# Reading a minibinder's interface with a helix-turn-helix protein

Our target was a helix-turn-helix domain protein from Desulfovibrionaceae. Its binding site combined helices and loops, with a hydrophobic patch bordered by charged side chains and exposed backbone.

The target sequence: MEEKIIEGSDNVFADLGLPDPEERAYKADLIMVLESIIKRRGLTQVETARLCGTDQGTLSKVLRGRVGLVSTDRLLRWIGCLGGSVRITVDETPDHVPGPVSVCFLPACP

The starting minibinder, 73 residues long: PFNLSARQRAALARRVDRYDAATDPAERRRLVEEMVRVFSEVFPGMTETLLQYAKTPPGQNRLVQAVNQLLAQ

Modelled complex:
Amino acid sequence: MEEKIIEGSDNVFADLGLPDPEERAYKADLIMVLESIIKRRGLTQVETARLCGTDQGTLSKVLRGRVGLVSTDRLLRWIGCLGGSVRITVDETPDHVPGPVSVCFLPACP
Amino acid sequence: PFNLSARQRAALARRVDRYDAATDPAERRRLVEEMVRVFSEVFPGMTETLLQYAKTPPGQNRLVQAVNQLLAQ
Repeated sequence: MEEKIIEGSDNVFADLGLPDPEERAYKADLIMVLESIIKRRGLTQVETARLCGTDQGTLSKVLRGRVGLVSTDRLLRWIGCLGGSVRITVDETPDHVPGPVSVCFLPACP
Repeated sequence: PFNLSARQRAALARRVDRYDAATDPAERRRLVEEMVRVFSEVFPGMTETLLQYAKTPPGQNRLVQAVNQLLAQ
């Protein structure tokens, strides 16, 4: 049993003991980015599905957390379809320690 | 992996729906704390760890995302 005093781990999926916690986490983050763009553009799910080239049912399930229906590649493509520009930056960790995958959203400034 | 009962899944789903509709930060925090208590029925040793997520809006959103993924199974 793992027991630690933390102020909100960055990976709730690991805390809950779910499988593939890193993948669940970065897909959740990508979905949150997607939702933010949808909201900022005032898009409905029907309009979003059309712009992304998917059906509304699949989009709705993914937005509600069905991360198994969508690959990371497809999430990146959906973000691009909605006008998000994806940049991947890799920083090498010191002493070859395994590093996390993280997502940073930089919305446009006026 | 969690084996949530139908009652537990319904309790989580109702709280997520209310969380999505709520604008009051205190109500959003209470709803997340209630979700943690449902998890405590399955993993009572996790209560304090999970309650840390309820303390801030980013933590609340992360816990709700985990609930959404569990309910989507």

At the start, the binder's Phe2 and Leu50 rested against target Leu16, while Tyr53, on helix 3, hydrogen-bonded to target Asp15 and nearby backbone. Along binder helix 4, Gln65 met target Ala28 and Met32, Ala66 met target Val12 and Phe13, and Gln69 reached target Arg24.

Every structure and every effect on binding here came from a prediction model, with no laboratory measurement. Each mutant was built on the best design so far, which we'll call the baseline.

## 1. Position 69

The Gln69 to Ser mutant was predicted to bind far less tightly than the baseline. Glutamine had lain against target Phe13, Arg24, Gly65 and Val67, hydrogen-bonding to both the side chain and the backbone of that arginine. Serine was presumably too short to do likewise, although the binder could not be placed reliably enough to check.

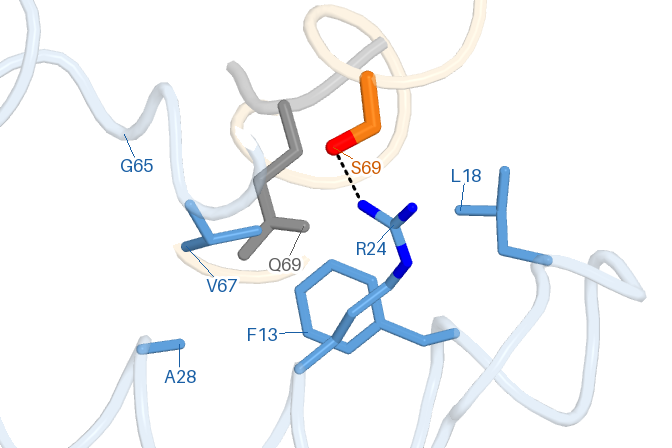
Gln69 to Ser, with the old side chain gray, the new one orange, and target residues including Phe13, Arg24 and Val67 blue. Each close-up shows one of several predicted models, with close polar atoms joined by dashes; the text counts only contacts that most of the models share.

## 2. Positions 52, 65 and 72

For Gln52 to Arg, Gln65 to Met and Ala72 to Met, the computed binding outlook was about neutral, so the baseline stayed. Arg52 formed a salt bridge with target Asp10, Met65 added target Phe13 and Ile31 to its neighbors, and Met72 remained against target Arg66. Losses elsewhere, including Gln69's bond to the backbone of target Arg24, may have offset these gains.

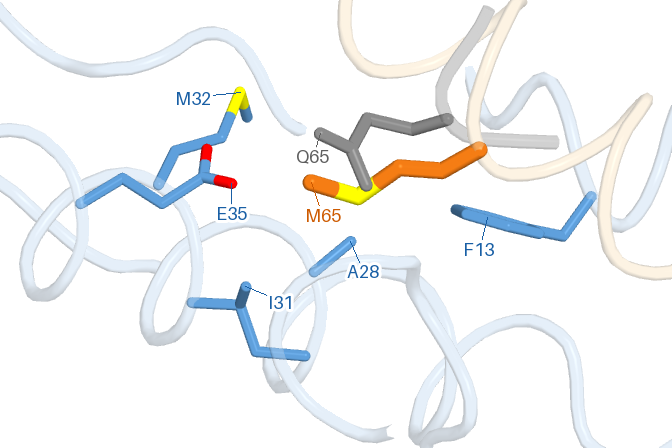
Gln65 to Met beside target Phe13, Ala28, Ile31 and Met32.

## 3. Positions 2 and 52

Relative to the baseline, Phe2 to Ile with Gln52 to Trp was expected to bind worse. Loop residue 2 moved from target Leu16 to Leu18, and tryptophan settled against target Glu7 and Gly8, where glutamine had hardly reached. Covering that polar loop may have been poor compensation for leaving Leu16, but neither swap was tested alone.

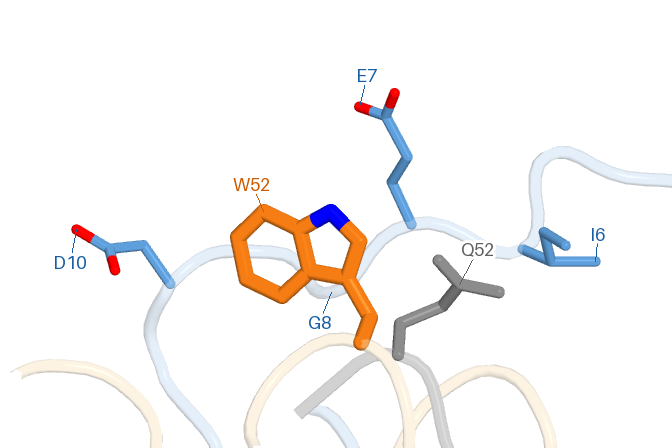
Gln52 to Trp beside target Ile6, Glu7, Gly8 and Asp10.

## 4. Positions 45, 63 and 69

Had Gly45 to Glu, Leu63 to Phe and Gln69 to Glu been adopted, the predicted hold on the target would have stayed about equal. Glu45 made no lasting contact, and Phe63 leaned on target Val12. Glu69 gave up target Phe13 and its hydrogen bonds to Arg24, forming salt bridges with target Arg24 and Arg66. The whole binder also shifted, blurring each swap's contribution.

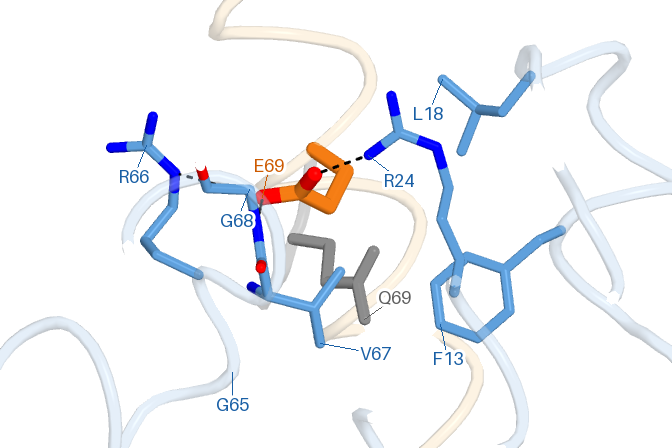
Gln69 to Glu among target Phe13, Arg24, Arg66 and Val67.

## 5. Positions 19 and 43

Versus the baseline, Tyr19 to Phe with Phe43 to Met bound better in the prediction, and both swaps were carried forward. Position 19, on helix 1, had no stable contact either way. Loop residue Met43 nestled against target Leu16, which phenylalanine had only grazed, so a flexible hydrophobic chain may have fitted better. Elsewhere, binder Phe39 joined it there, and binder Arg62 paired with target Asp29. The credit belonged to the two swaps jointly.

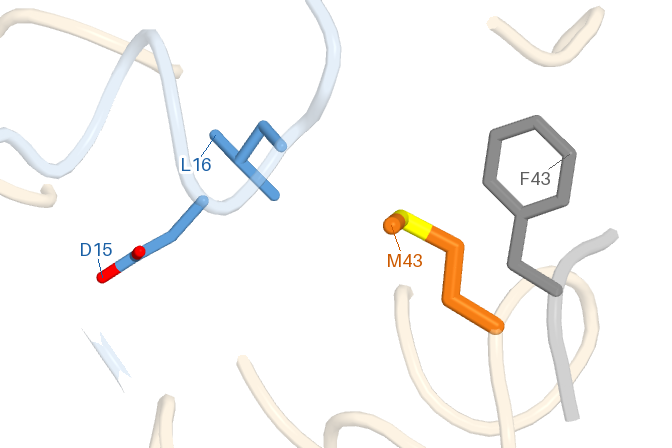
Phe43 to Met beside target Asp15 and Leu16.

## 6. Positions 53, 61 and 62

Modeling suggested that, with Tyr53 to Glu, Asn61 to His and Arg62 to Gln, the binder lost a great deal of affinity. Tyrosine's hydrogen bonds gave way to a negative charge beside target Asp15, a likely repulsion, and the salt bridge to target Asp29 disappeared. His61 met target Met32 and Gln62 engaged target Asn11, Val12 and Phe13, apparently without making up the difference.

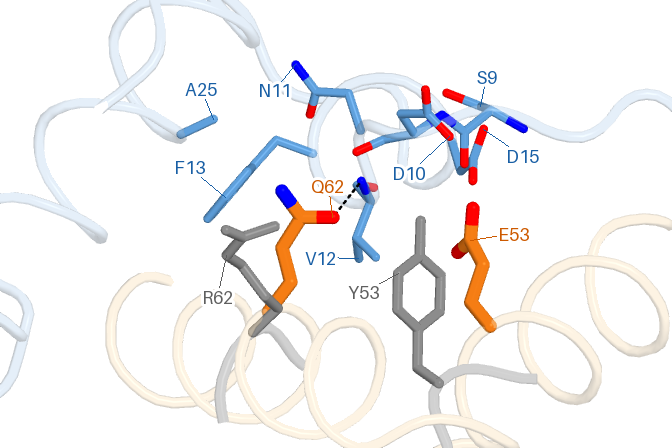
Tyr53 to Glu and Arg62 to Gln near target Asn11, Val12, Phe13 and Asp15.

## 7. Positions 65 and 66

The mutant carrying Gln65 to Leu and Ala66 to Gly was predicted to bind much less tightly than the baseline. Leu65 found hydrophobic partners in target Phe13 and Ile31, but glycine lacked the methyl group that had sat on target Val12 and Phe13, and may have loosened helix 4. The binder repositioned, taking its Met43 and Leu50 off target Leu16.

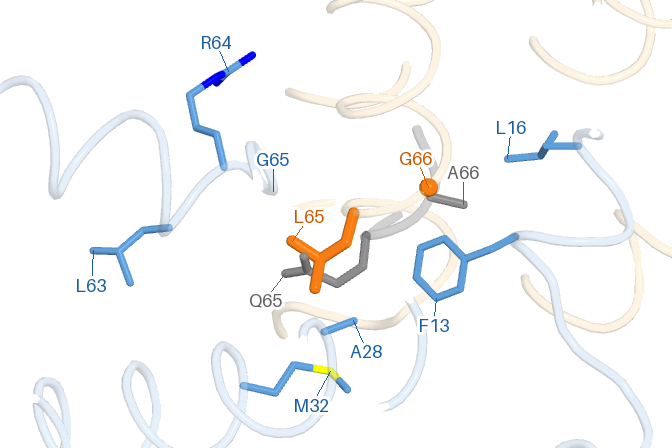
Gln65 to Leu and Ala66 to Gly near target Phe13, Leu16, Ala28 and Met32.

## 8. Position 58

For Pro58 to Ile, the computed binding outlook was positive, and this mutant became the baseline. Neither side chain touched the target consistently, although binder Arg62 gained contact with target Met32. Removing proline may have steadied helix 4, but the contacts alone did not explain the gain.

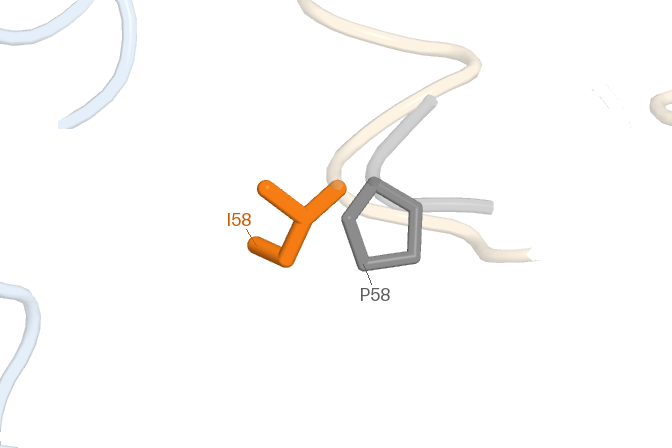
Pro58 to Ile, with no target residue near enough to be drawn.

## 9. Positions 1, 53 and 66

Relative to the baseline, Pro1 to Tyr, Tyr53 to Lys and Ala66 to Tyr together were expected to bind far worse. No trustworthy arrangement of the complex emerged, leaving only the old contacts as clues. Pro1 had merely brushed target Gly17, so the likelier problems were losing Tyr53's hydrogen bonds and forcing a large ring into alanine's place against target Val12 and Phe13.

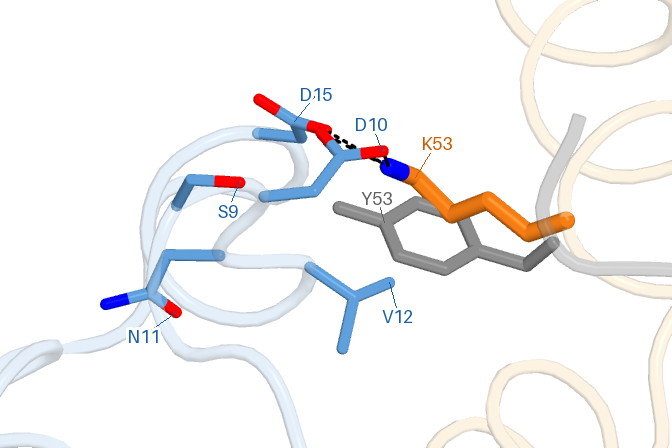
Tyr53 to Lys beside target Ser9, Val12 and Asp15.

## 10. Position 63

Had the binder's Leu63 to Phe swap been adopted alone, the modeled grip would have been about equally tight. The ring made fuller contact with target Val12 than leucine had, but binder Phe2 left target Leu16 and binder Arg62 left target Met32. It looked like an even trade, and the baseline stood.

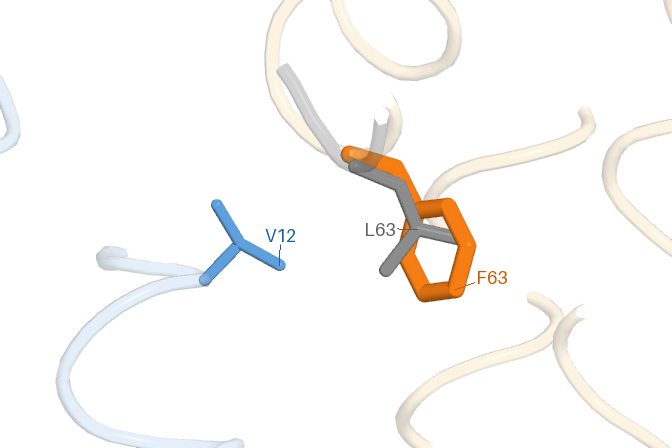
Binder Leu63 to Phe beside target Val12.

## 11. Position 69

Versus the baseline, Gln69 to Glu alone bound far worse in the prediction. Glutamate again formed salt bridges with target Arg24 and Arg66, but lost target Phe13, Gly65 and the bond to Arg24's backbone. Unlike glutamine, its side chain cannot donate a hydrogen bond, and its charge is costly to bury. The companion swaps or shifted placement in mutant 4 may have masked those costs.

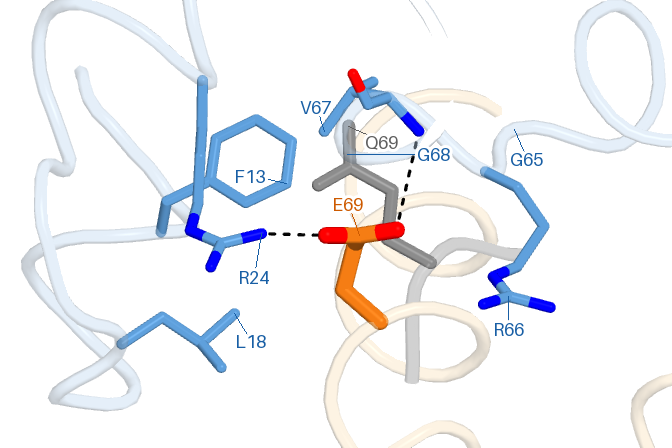
Gln69 to Glu among target Phe13, Arg24, Gly65 and Arg66.

## 12. Positions 2, 39 and 66

Modeling suggested that the binder lost affinity with Phe2 to Pro, Phe39 to Leu and Ala66 to Gly. Leu39, on helix 2, kept contact with target Leu16, but Pro2 scarcely reached it. Gly66 again surrendered alanine's fit against target Val12 and Phe13, and Gln69 lost its bond to the target backbone. Glycine was thus a repeat suspect, though it had not been isolated.

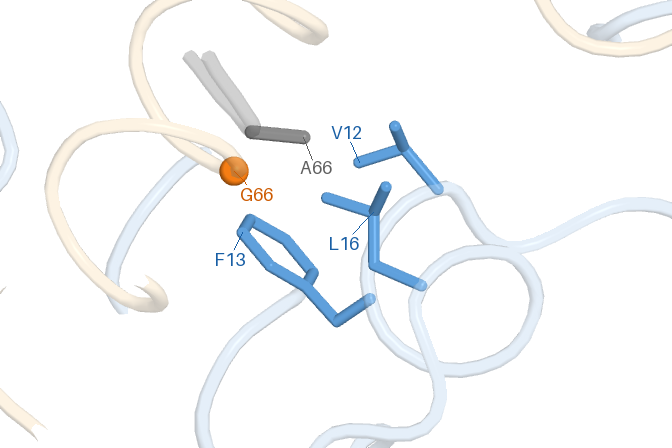
Ala66 to Gly beside target Val12, Phe13 and Leu16.

## 13. Positions 69 and 70

The mutant with Gln69 to Phe and Leu70 to Phe was predicted to bind far less tightly than the baseline. Phe70 kept target Leu18 and added Leu16, while Phe69 lay against target Leu18, Pro19 and Arg24. The extra hydrophobic surface apparently could not replace glutamine's hydrogen bonds.

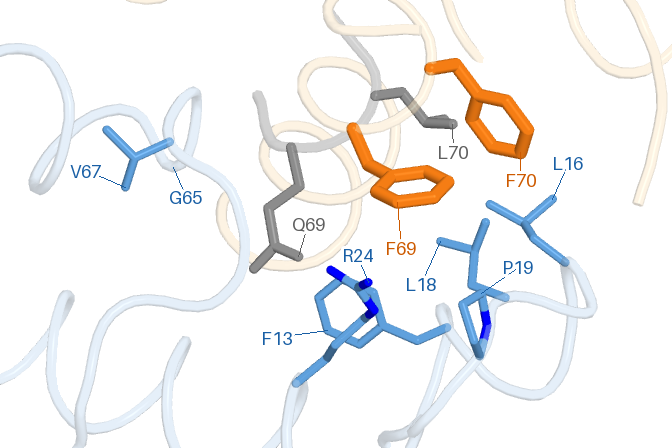
Gln69 to Phe and Leu70 to Phe near target Leu16, Leu18, Pro19 and Arg24.

## 14. Positions 65 and 69

For Gln65 to Trp with Gln69 to Phe, the computed binding outlook was strongly negative. Tryptophan retained target Ala28 and Met32 and added target Gly65, but Phe69 again offered no hydrogen bond to target Arg24. Two large losses sharing this swap pointed toward position 69, without clearing the partner swaps.

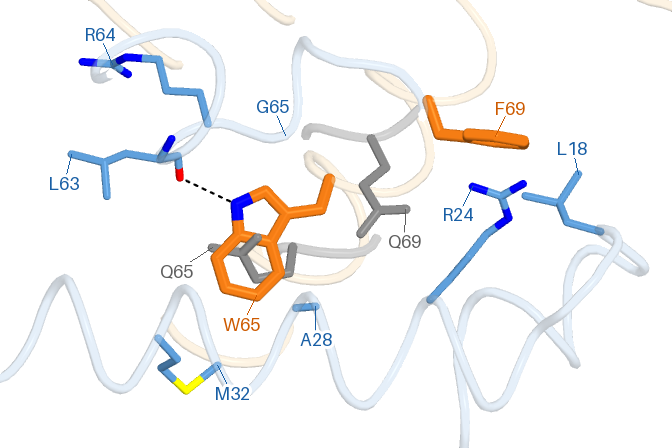
Gln65 to Trp and Gln69 to Phe near target Leu18, Arg24, Ala28 and Met32.

## 15. Positions 16, 63 and 68

Relative to the baseline, Val16 to Ala, Leu63 to Phe and Asn68 to Arg were expected to bind better, and all three were kept. Binder position 16 had no regular target partner, and Phe63 only skimmed target Val12. Arg68 preserved asparagine's contact with target Arg64 and, being longer and positive, formed a salt bridge with target Glu35. That offered a plausible explanation, though the swaps arrived together.

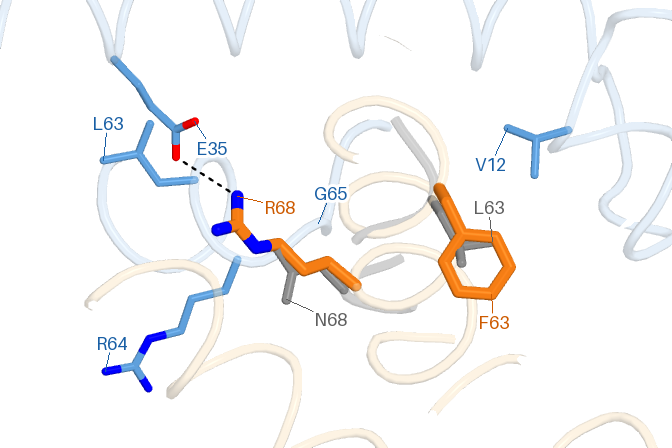
Binder Asn68 to Arg and Leu63 to Phe near target Val12, Glu35 and Arg64.

## 16. Position 69

Had Gln69 to Glu been adopted on this new baseline, the predicted hold would have been far weaker. Salt bridges and bonds to the backbone of target Val67 and Gly68 again replaced glutamine's arrangement, while binder Met43, Thr49 and Asn61 lost contacts. Phe63 was present, so it seemed unlikely to have rescued mutant 4 by itself.

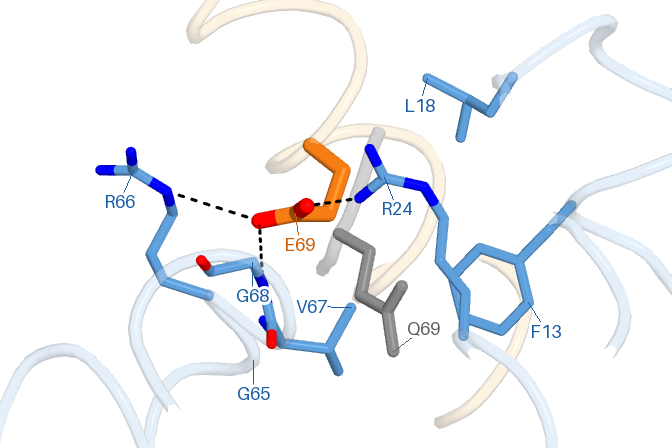
Gln69 to Glu among target Arg24, Arg66, Val67 and Gly68.

## 17. Positions 50, 63 and 69

Versus the baseline, Leu50 to Glu, Phe63 to Leu and Gln69 to Glu bound far worse in the model. Position 63 remained marginal, and Glu69 paired with the same target arginines. Glu50 exchanged hydrophobic contact with target Leu16 for a negative charge near target Asp15, echoing the likely repulsion in mutant 6.

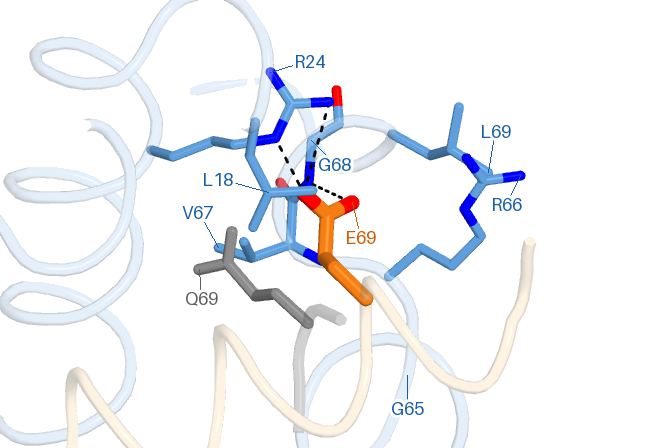
Gln69 to Glu among target Leu18, Arg24, Arg66 and Val67.

## 18. Positions 46 and 49

Modeling suggested that the binder roughly retained its affinity with Met46 to Lys and Thr49 to Val, and the baseline stayed. Lys46 lost methionine's contact with target Ile6 and formed no salt bridge to target Asp15. Val49 gave up threonine's bond to the backbone of target Ile6 but rested on Asp15. This stretch of helix 3 appeared fairly tolerant.

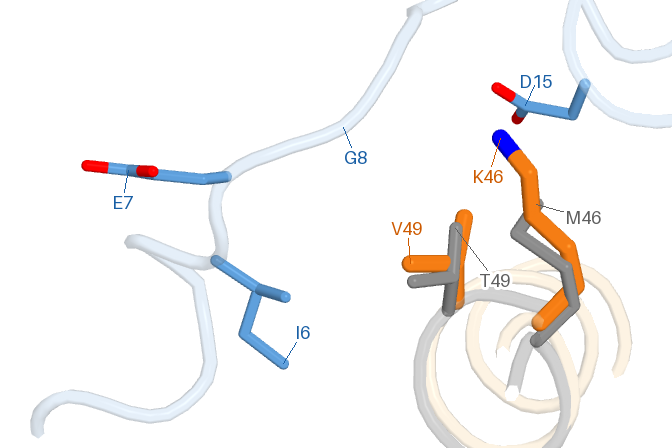
Met46 to Lys and Thr49 to Val near target Ile6, Gly8 and Asp15.

## 19. Positions 39 and 69

The mutant with Phe39 to Leu and Gln69 to Glu was predicted to bind much less tightly than the baseline. The smaller Leu39 hardly reached target Leu16, and Glu69 once more left target Phe13 and Gly65 while pairing with the arginines. A new salt bridge between binder Asp17 and target Arg64 evidently did not compensate.

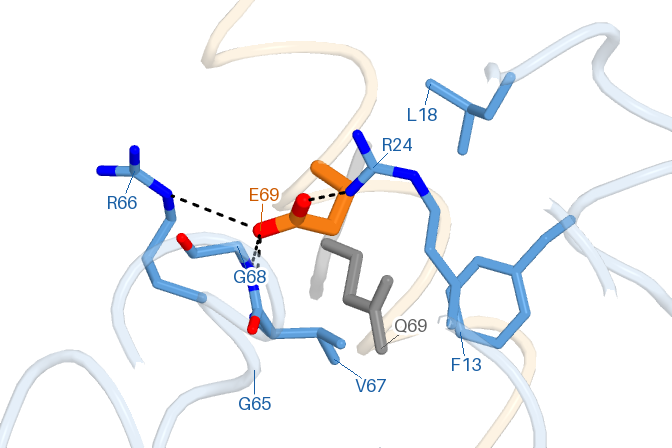
Gln69 to Glu among target Phe13, Arg24, Gly65 and Arg66.

## What the predictions favored

The best design overall was mutant 15, predicted to bind far better than the start, with a confidently modeled interface. It carried Val16 to Ala, Tyr19 to Phe, Phe43 to Met, Pro58 to Ile, Leu63 to Phe and Asn68 to Arg.

Its sequence: PFNLSARQRAALARRADRFDAATDPAERRRLVEEMVRVFSEVMPGMTETLLQYAKTPIGQNRFVQAVRQLLAQ

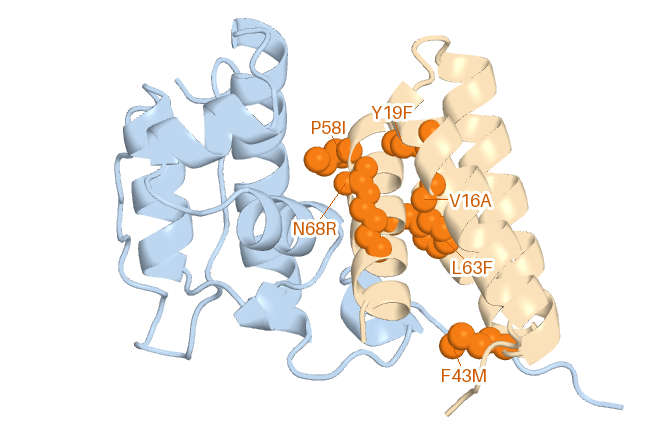
The whole complex, with the target pale blue, the binder pale orange, and side chains that differ from the start as orange spheres.

So what did this target want? Most clearly, the predictions favored glutamine at binder position 69, a neutral amide long enough to hydrogen-bond with target Arg24 while touching Phe13. On evidence from combined swaps, they also favored tyrosine at 53 for target Asp15, a small alanine at 66 against target Val12 and Phe13, and hydrophobic side chains at 39, 43 and 50 around target Leu16. In the best design, arginines at 62 and 68 answered target Asp29 and Glu35, and isoleucine, preferred over proline at 58, touched target Phe105.

The predictions generally disfavored replacing Gln69, even when the replacement gained salt bridges. They also ran against mutants with glycine or a bulky ring at binder position 66, and those that put an acidic side chain at 50 or 53, beside the target's Asp15.